Side-chain replacements in a minibinder for an Imm50 family immunity protein

The target is an Imm50 family immunity protein from Rhodococcus.

Target sequence: MSWMDVLLDNRALRAVFGEVDPSLDDVDIHEVRLERDGGSLFLRLDLAEFPAVPPKKWVAQEANTVQIELELSSIHSLSIEGWGTERGARLGIQRNSNGLIELTCLNVPTITATGEWLSLRMMRAHKSLAR

Starting binder sequence: MPPLLLIPDDPDYRTILIKFGDVILALIFKDGKLVDPGAYDKNGKKIYDISDDDFPSSKDIKKLKNLKPGETVTLTIKLKNGNKVTIKIKNPKN

In silico complex, binder last:
Amino acid sequence: MSWMDVLLDNRALRAVFGEVDPSLDDVDIHEVRLERDGGSLFLRLDLAEFPAVPPKKWVAQEANTVQIELELSSIHSLSIEGWGTERGARLGIQRNSNGLIELTCLNVPTITATGEWLSLRMMRAHKSLAR
Amino acid sequence: MPPLLLIPDDPDYRTILIKFGDVILALIFKDGKLVDPGAYDKNGKKIYDISDDDFPSSKDIKKLKNLKPGETVTLTIKLKNGNKVTIKIKNPKN
Repeated sequence: MSWMDVLLDNRALRAVFGEVDPSLDDVDIHEVRLERDGGSLFLRLDLAEFPAVPPKKWVAQEANTVQIELELSSIHSLSIEGWGTERGARLGIQRNSNGLIELTCLNVPTITATGEWLSLRMMRAHKSLAR
Repeated sequence: MPPLLLIPDDPDYRTILIKFGDVILALIFKDGKLVDPGAYDKNGKKIYDISDDDFPSSKDIKKLKNLKPGETVTLTIKLKNGNKVTIKIKNPKN
């Protein structure tokens, strides 16, 4: 089962990536944000993959990188340990046996979180000079 | 989204933000090193005088600023629903 199936609504990602599920094995996490009042965790990250048939707007911008923001809402548990000098995070997202969404990051930062809903909050493209 | 904490898509910067109503604790990392941790108000203005009874506390900010190589600080944050979450900040040895 794809991590895309855990999203409350994956249609925006499907419109861009088609039948391909973008990998989370080498993402670049830029921001981890905990909003205490709402009990939500936000991750803003660059995907490792760019769509094969990108939107014309992105081609016109000379974009080479897709950035997304994911929200894990109604947090039950969260542990974050970071950061080091390495780049590239292995992000895992799956529904566990208790019906909660489990989000894990195995490199930098190290994250373990559980929550009730996963949402895509932002998707944009930009040109990264590191590529 | 405070404008003063906006880090461009610079591959050398990473951030952990913890938002409590109008107050933001910002943990900014450059090249894996924690740099200039701080608390900010809703206008993006840095806060220097924080009560020890409130999170983020002046004690927490001081611990972060004085974190030695190999040391870890654990922040415990209580969510409105009563659940507690932890954030461990490590200053790498190298």

Every structure described here, and every gain, loss or absence of change, is computed rather than measured.

The first round makes the replacement K19E in the binder's first strand. K19 rests against target E35, and its backbone hydrogen-bonds to target L34 and R36. With K19E, predicted binding gets better, and this design becomes the current lead. E19 keeps those contacts and also reaches target R33, forming a salt bridge, while binder D52 pairs with target R36. The added contact with R33 may help, although the charge balance is mixed, since E19 lies near the similarly charged E35.

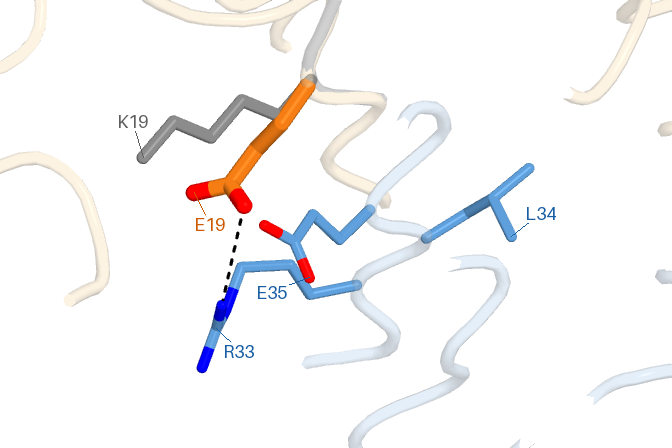
K19E beside target R33, L34 and E35, with the old side chain gray, the new one orange and target residues blue. Each close-up shows one of several predicted models, with close polar atoms joined by dashes; the text counts only contacts that most of the models share.

N94A changes the binder's C-terminal residue, which has no steady hold on the target. The model suggests that N94A likely diminishes binding, so it is dropped. The alanine makes no lasting contact either. The bridge from binder D52 to target R36 disappears as other contacts form, but any link to the replacement is unclear.

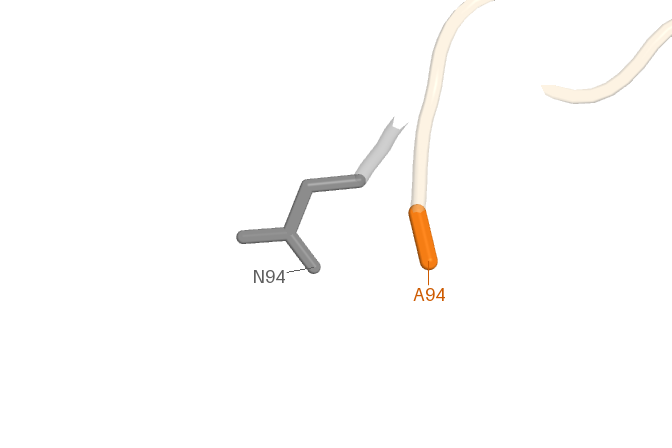
N94A, with no target residue near enough to draw.

L79I alters a residue in the binder's fourth strand that lies against target L34 and R36. The binder is predicted to end up binding worse, and leucine stays. I79 touches target R36 and I75 but leaves L34, and the D52 bridge is lost. Isoleucine branches closer to the backbone, which may make it a poorer fit against L34.

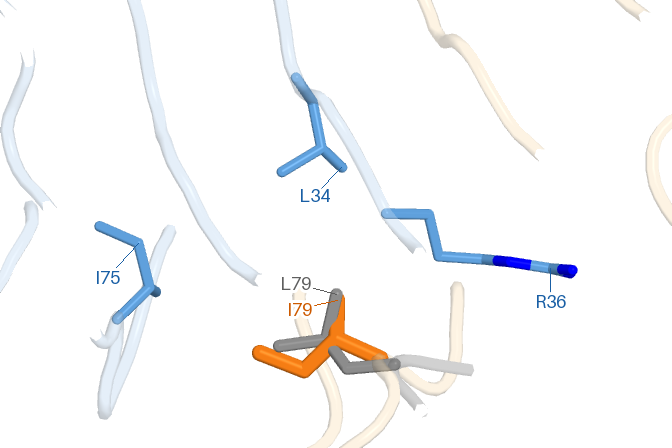
L79I with target L34, R36 and I75.

M1H replaces a binder residue that only grazes target R33. Calculations indicate that it is roughly neutral toward complex formation, and it is not kept. H1 finds no steady partner, and the methionine's light touch probably contributed little.

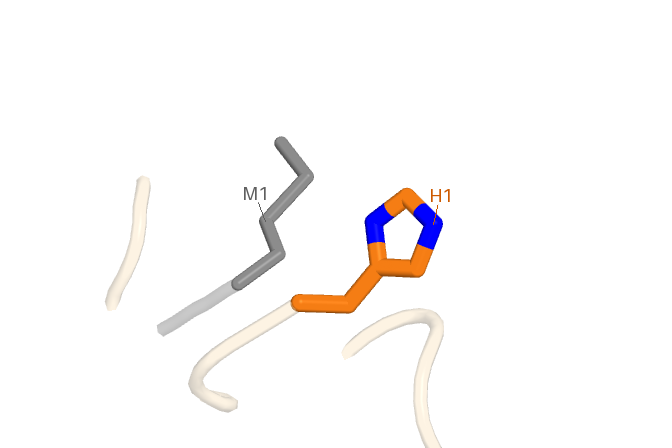
M1H, with the old binder laid onto the new pose and no target residue within drawing range.

D12Y falls in a binder loop, where D12 has no steady target contact in the current lead. Here predicted binding stays about where it was, and the lead is unchanged. Y12 also stays unengaged, so its ring apparently adds no useful surface.

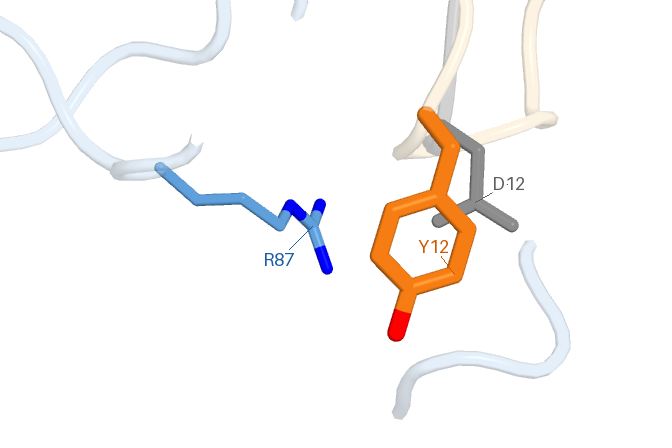
D12Y and target R87.

E19S shortens the binder side chain that bridges to target R33 and lies along E35. According to the model, E19S likely weakens binding, and E19 is retained. Serine preserves the backbone bonds to target L34 and R36 but loses both side-chain partners. This suggests that the position benefits from a side chain long enough to reach them.

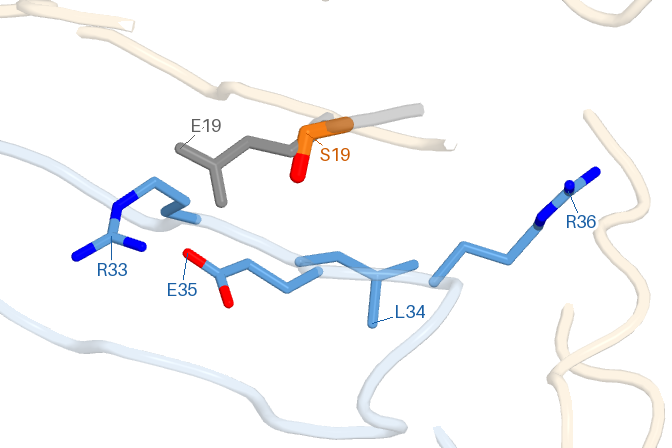
E19S with target R33, L34, E35 and R36.

The next round combines D10N, D12A, E19W and F29L. Binder D10 and D12 have no steady partners, E19 contacts target R33 and E35, and F29 rests on target G82 and W83. The binder ends up with far worse predicted binding, and the set is discarded. N10 and A12 remain unengaged, W19 covers R33 and E35 without a salt bridge, and the smaller L29 touches only W83. Either loss could matter, but no single replacement can be blamed.

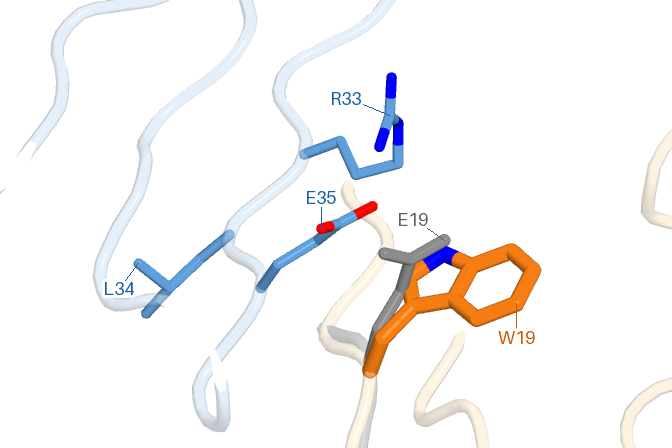
E19W with target R33, L34 and E35.

P2N changes a binder proline that just brushes target E31. It is calculated to be about neutral for complex formation and is set aside. N2 makes no steady contact, consistent with an N-terminus that contributes little.

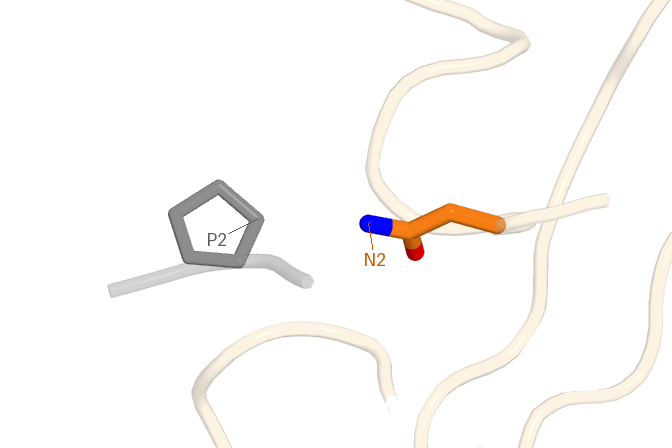
P2N, with the old binder superposed on the new pose and no target residue close enough to show.

G32P replaces a binder loop glycine in faint contact with target W83, G84 and T85. With this replacement, predicted binding gets far worse, so glycine stays. P32 settles against T85, and the contacts alone do not explain the drop. Proline restricts the backbone, and the loop may need a conformation that glycine adopts more easily.

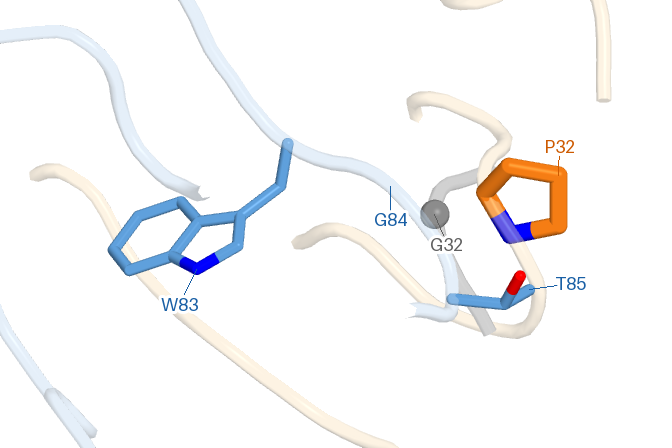
G32P beside target W83, G84 and T85.

P11Y concerns a binder loop residue with no lasting target contact in the current lead. The model indicates that it likely has little effect on binding, and it is not adopted. The tyrosine finds no partner either, which probably accounts for the result.

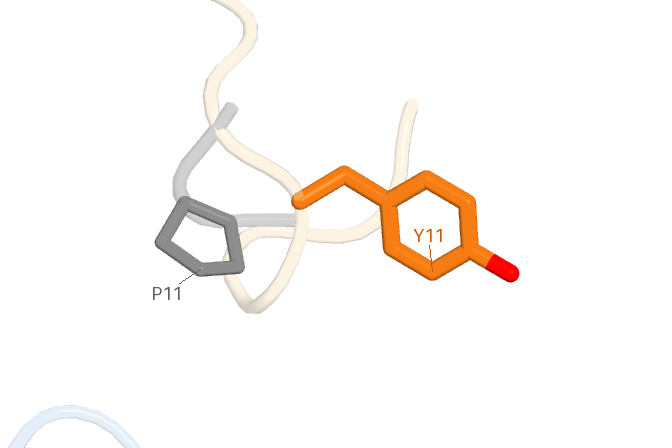
P11Y, with the old binder overlaid on the new pose and no target residue near enough to appear.

P92A replaces a proline near the binder's C-terminus that skims target W83 and G84. The binder is predicted to bind better, and this design becomes the current lead. A92 merely brushes target T85, so the contacts offer no clear explanation. A less constrained backbone may let the adjoining strand settle more comfortably.

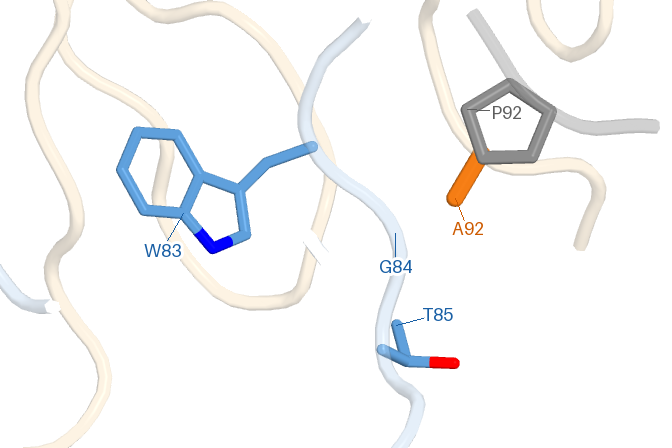
P92A with target W83, G84 and T85.

E19Y, F29L, I77E and I87V are tried together. Binder E19 bridges to target R33, F29 lies on target G82 and W83, I77 meets target L34, and I87 meets target I80. Calculations indicate that the combination strongly disfavors complex formation, and it is dropped. Y19 touches R33 and E35 without the bridge, L29 loses G82, and V87 scarcely reaches I80. E77 leaves L34 to pair with target R36, while binder D52 loses its bridge to R36 and binder L79 loses L34. Thinner nonpolar packing plausibly outweighs the new ion pair, though the individual effects cannot be separated.

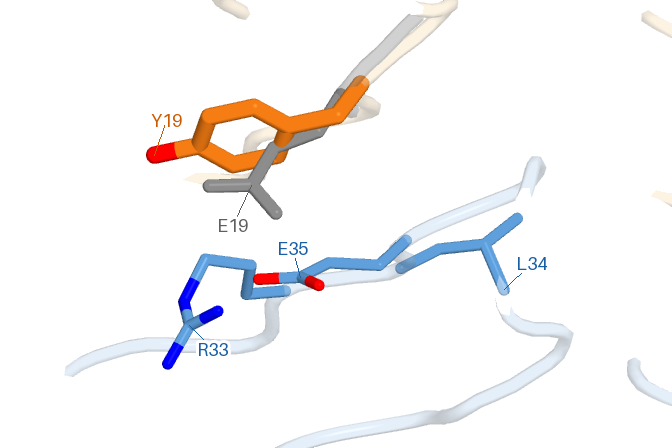
E19Y with target R33, L34 and E35.

K46E reverses the charge of a binder loop residue that has no steady target partner. Predicted binding remains about the same, and the lead stands. E46 is equally unengaged, so charge here seems to matter little.

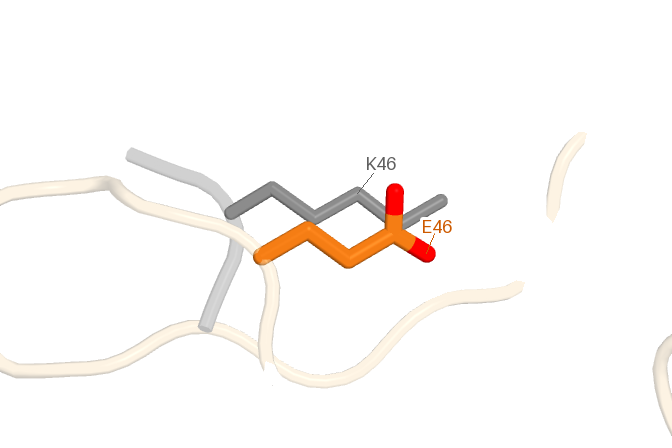
K46E, with no target residue within drawing range.

Another round joins I16V, D52E, K78N and V85E. Binder I16 rests on target W83, D52 bridges to target R36, K78 grazes R36, and V85 lies against target L78. The model suggests that these likely diminish binding greatly, and none is kept. It cannot place the binder reliably, so no new contacts can be described. Trimming the side chain on W83 or putting a charge against nonpolar L78 could be costly, but both are conjectures.

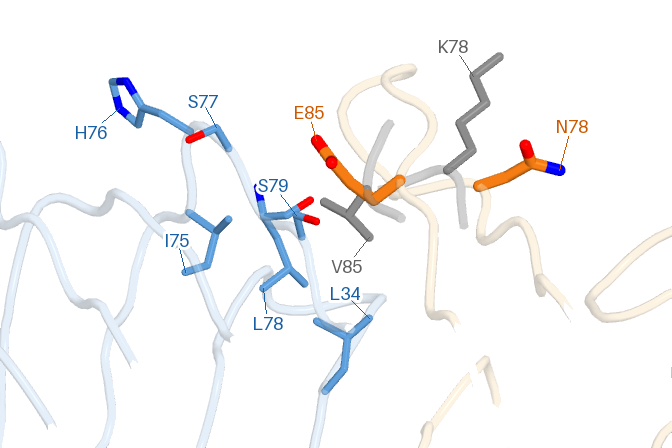
V85E and K78N with target L34, I75, H76, S77, L78 and S79.

P8L, T15K, T72S and N81S come next. Binder P8 and T72 have no steady target contacts, T15 pairs through its backbone with target H30 and V32, and N81 brushes target I75. The binder ends up with better predicted binding, and all four enter the current lead. The backbone of L8 hydrogen-bonds to target R44. K15 keeps the strand pairing and lies against target E31, though also near the positive R44. Neither serine engages the target. The contacts at 8 and 15 are plausible contributors, but the credit belongs to the group.

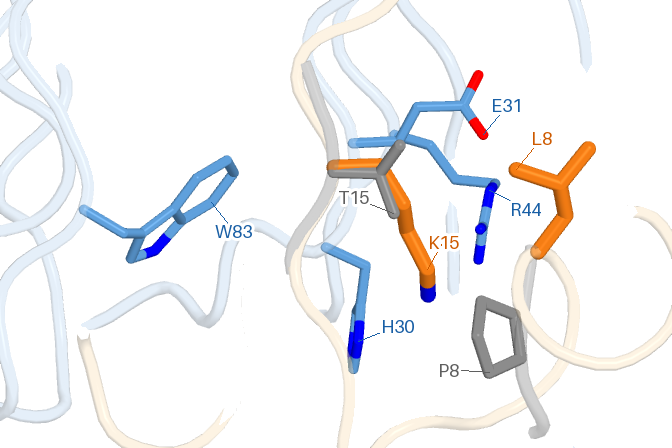
T15K and P8L with target H30, E31, R44 and W83.

I89Y enlarges a residue in the binder's fifth strand that lightly touches target G82. It is calculated to disfavor complex formation and is not kept. Y89 gains no steady contact, binder I18 and L79 both lose target L34, and binder K15 loses target E31. The bulky ring may disturb how the binder's strands sit against the target.

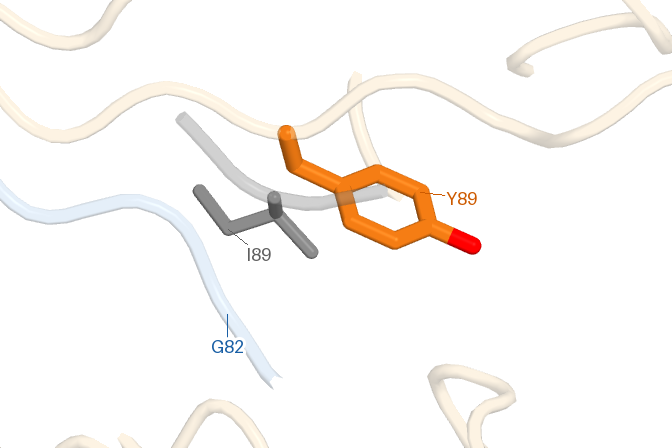
I89Y and target G82.

E19K restores the original lysine where binder E19 bridges to target R33 and lies along E35. With E19K, predicted binding stays about where it was, so the lead keeps glutamate. K19 forms no salt bridge but now lies against both R33 and E35, whereas in the starting design it met only E35. Reaching both residues may therefore matter more than the sign of the charge, at least in this background.

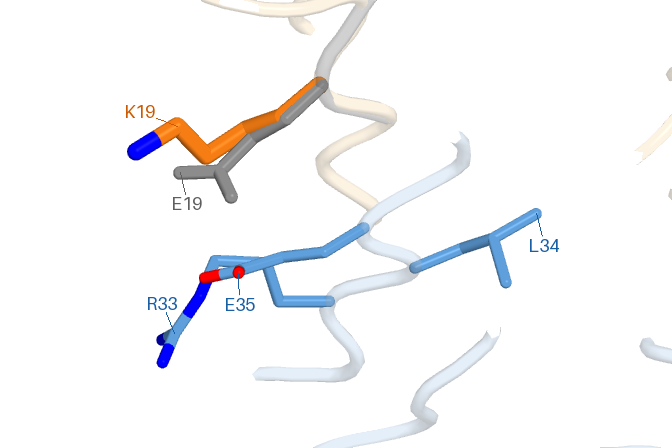
E19K with target R33, L34 and E35.

The best design carries P8L, T15K, K19E, T72S, N81S and P92A. It is predicted to bind far better than the starting design, with a confidently modelled interface.

Final binder sequence: MPPLLLILDDPDYRKILIEFGDVILALIFKDGKLVDPGAYDKNGKKIYDISDDDFPSSKDIKKLKNLKPGESVTLTIKLKSGNKVTIKIKNAKN

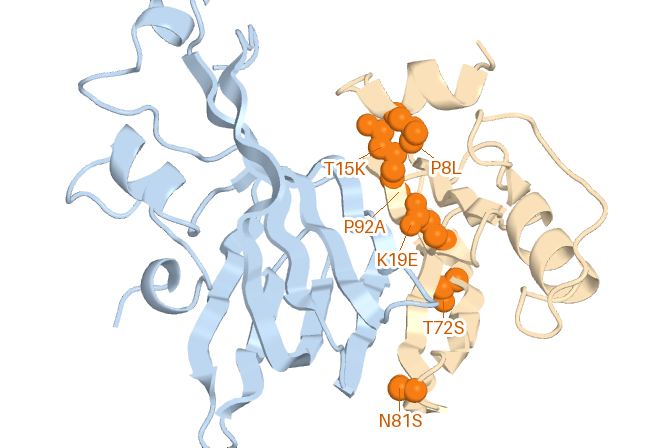
The final complex, with the target pale blue, the binder pale orange and side chains that differ from the start as orange spheres.

The predictions favor a binder that pairs backbone to backbone with two target strands: binder 15, 17 and 19 with target H30 to R36, and binder 86, 88 and 90 with target L78 to G82. Nonpolar side chains accompany this pairing. Binder I18, I77 and L79 meet target L34, binder V85 and I87 meet target L78 and I80, and binder I16 and F29 meet target W83. Of these, only position 79 is tested alone, and leucine is preferred to isoleucine.

Charged partners complete the modelled interface, with binder R14 bridging to target D28, and binder D52 and D54 to target R36. Binder position 19 is best served by a long, flexible side chain that reaches target R33 and E35, with glutamate and lysine comparable in the final background. The predictions also favor glycine at binder 32 and alanine at 92 over proline, and asparagine over alanine at 94. They argue against serine at 19, tyrosine at 89, and combinations that shrink or add charge to the nonpolar contacts. The replacements tried singly at binder 1, 2, 11, 12 and 46 bring no predicted benefit.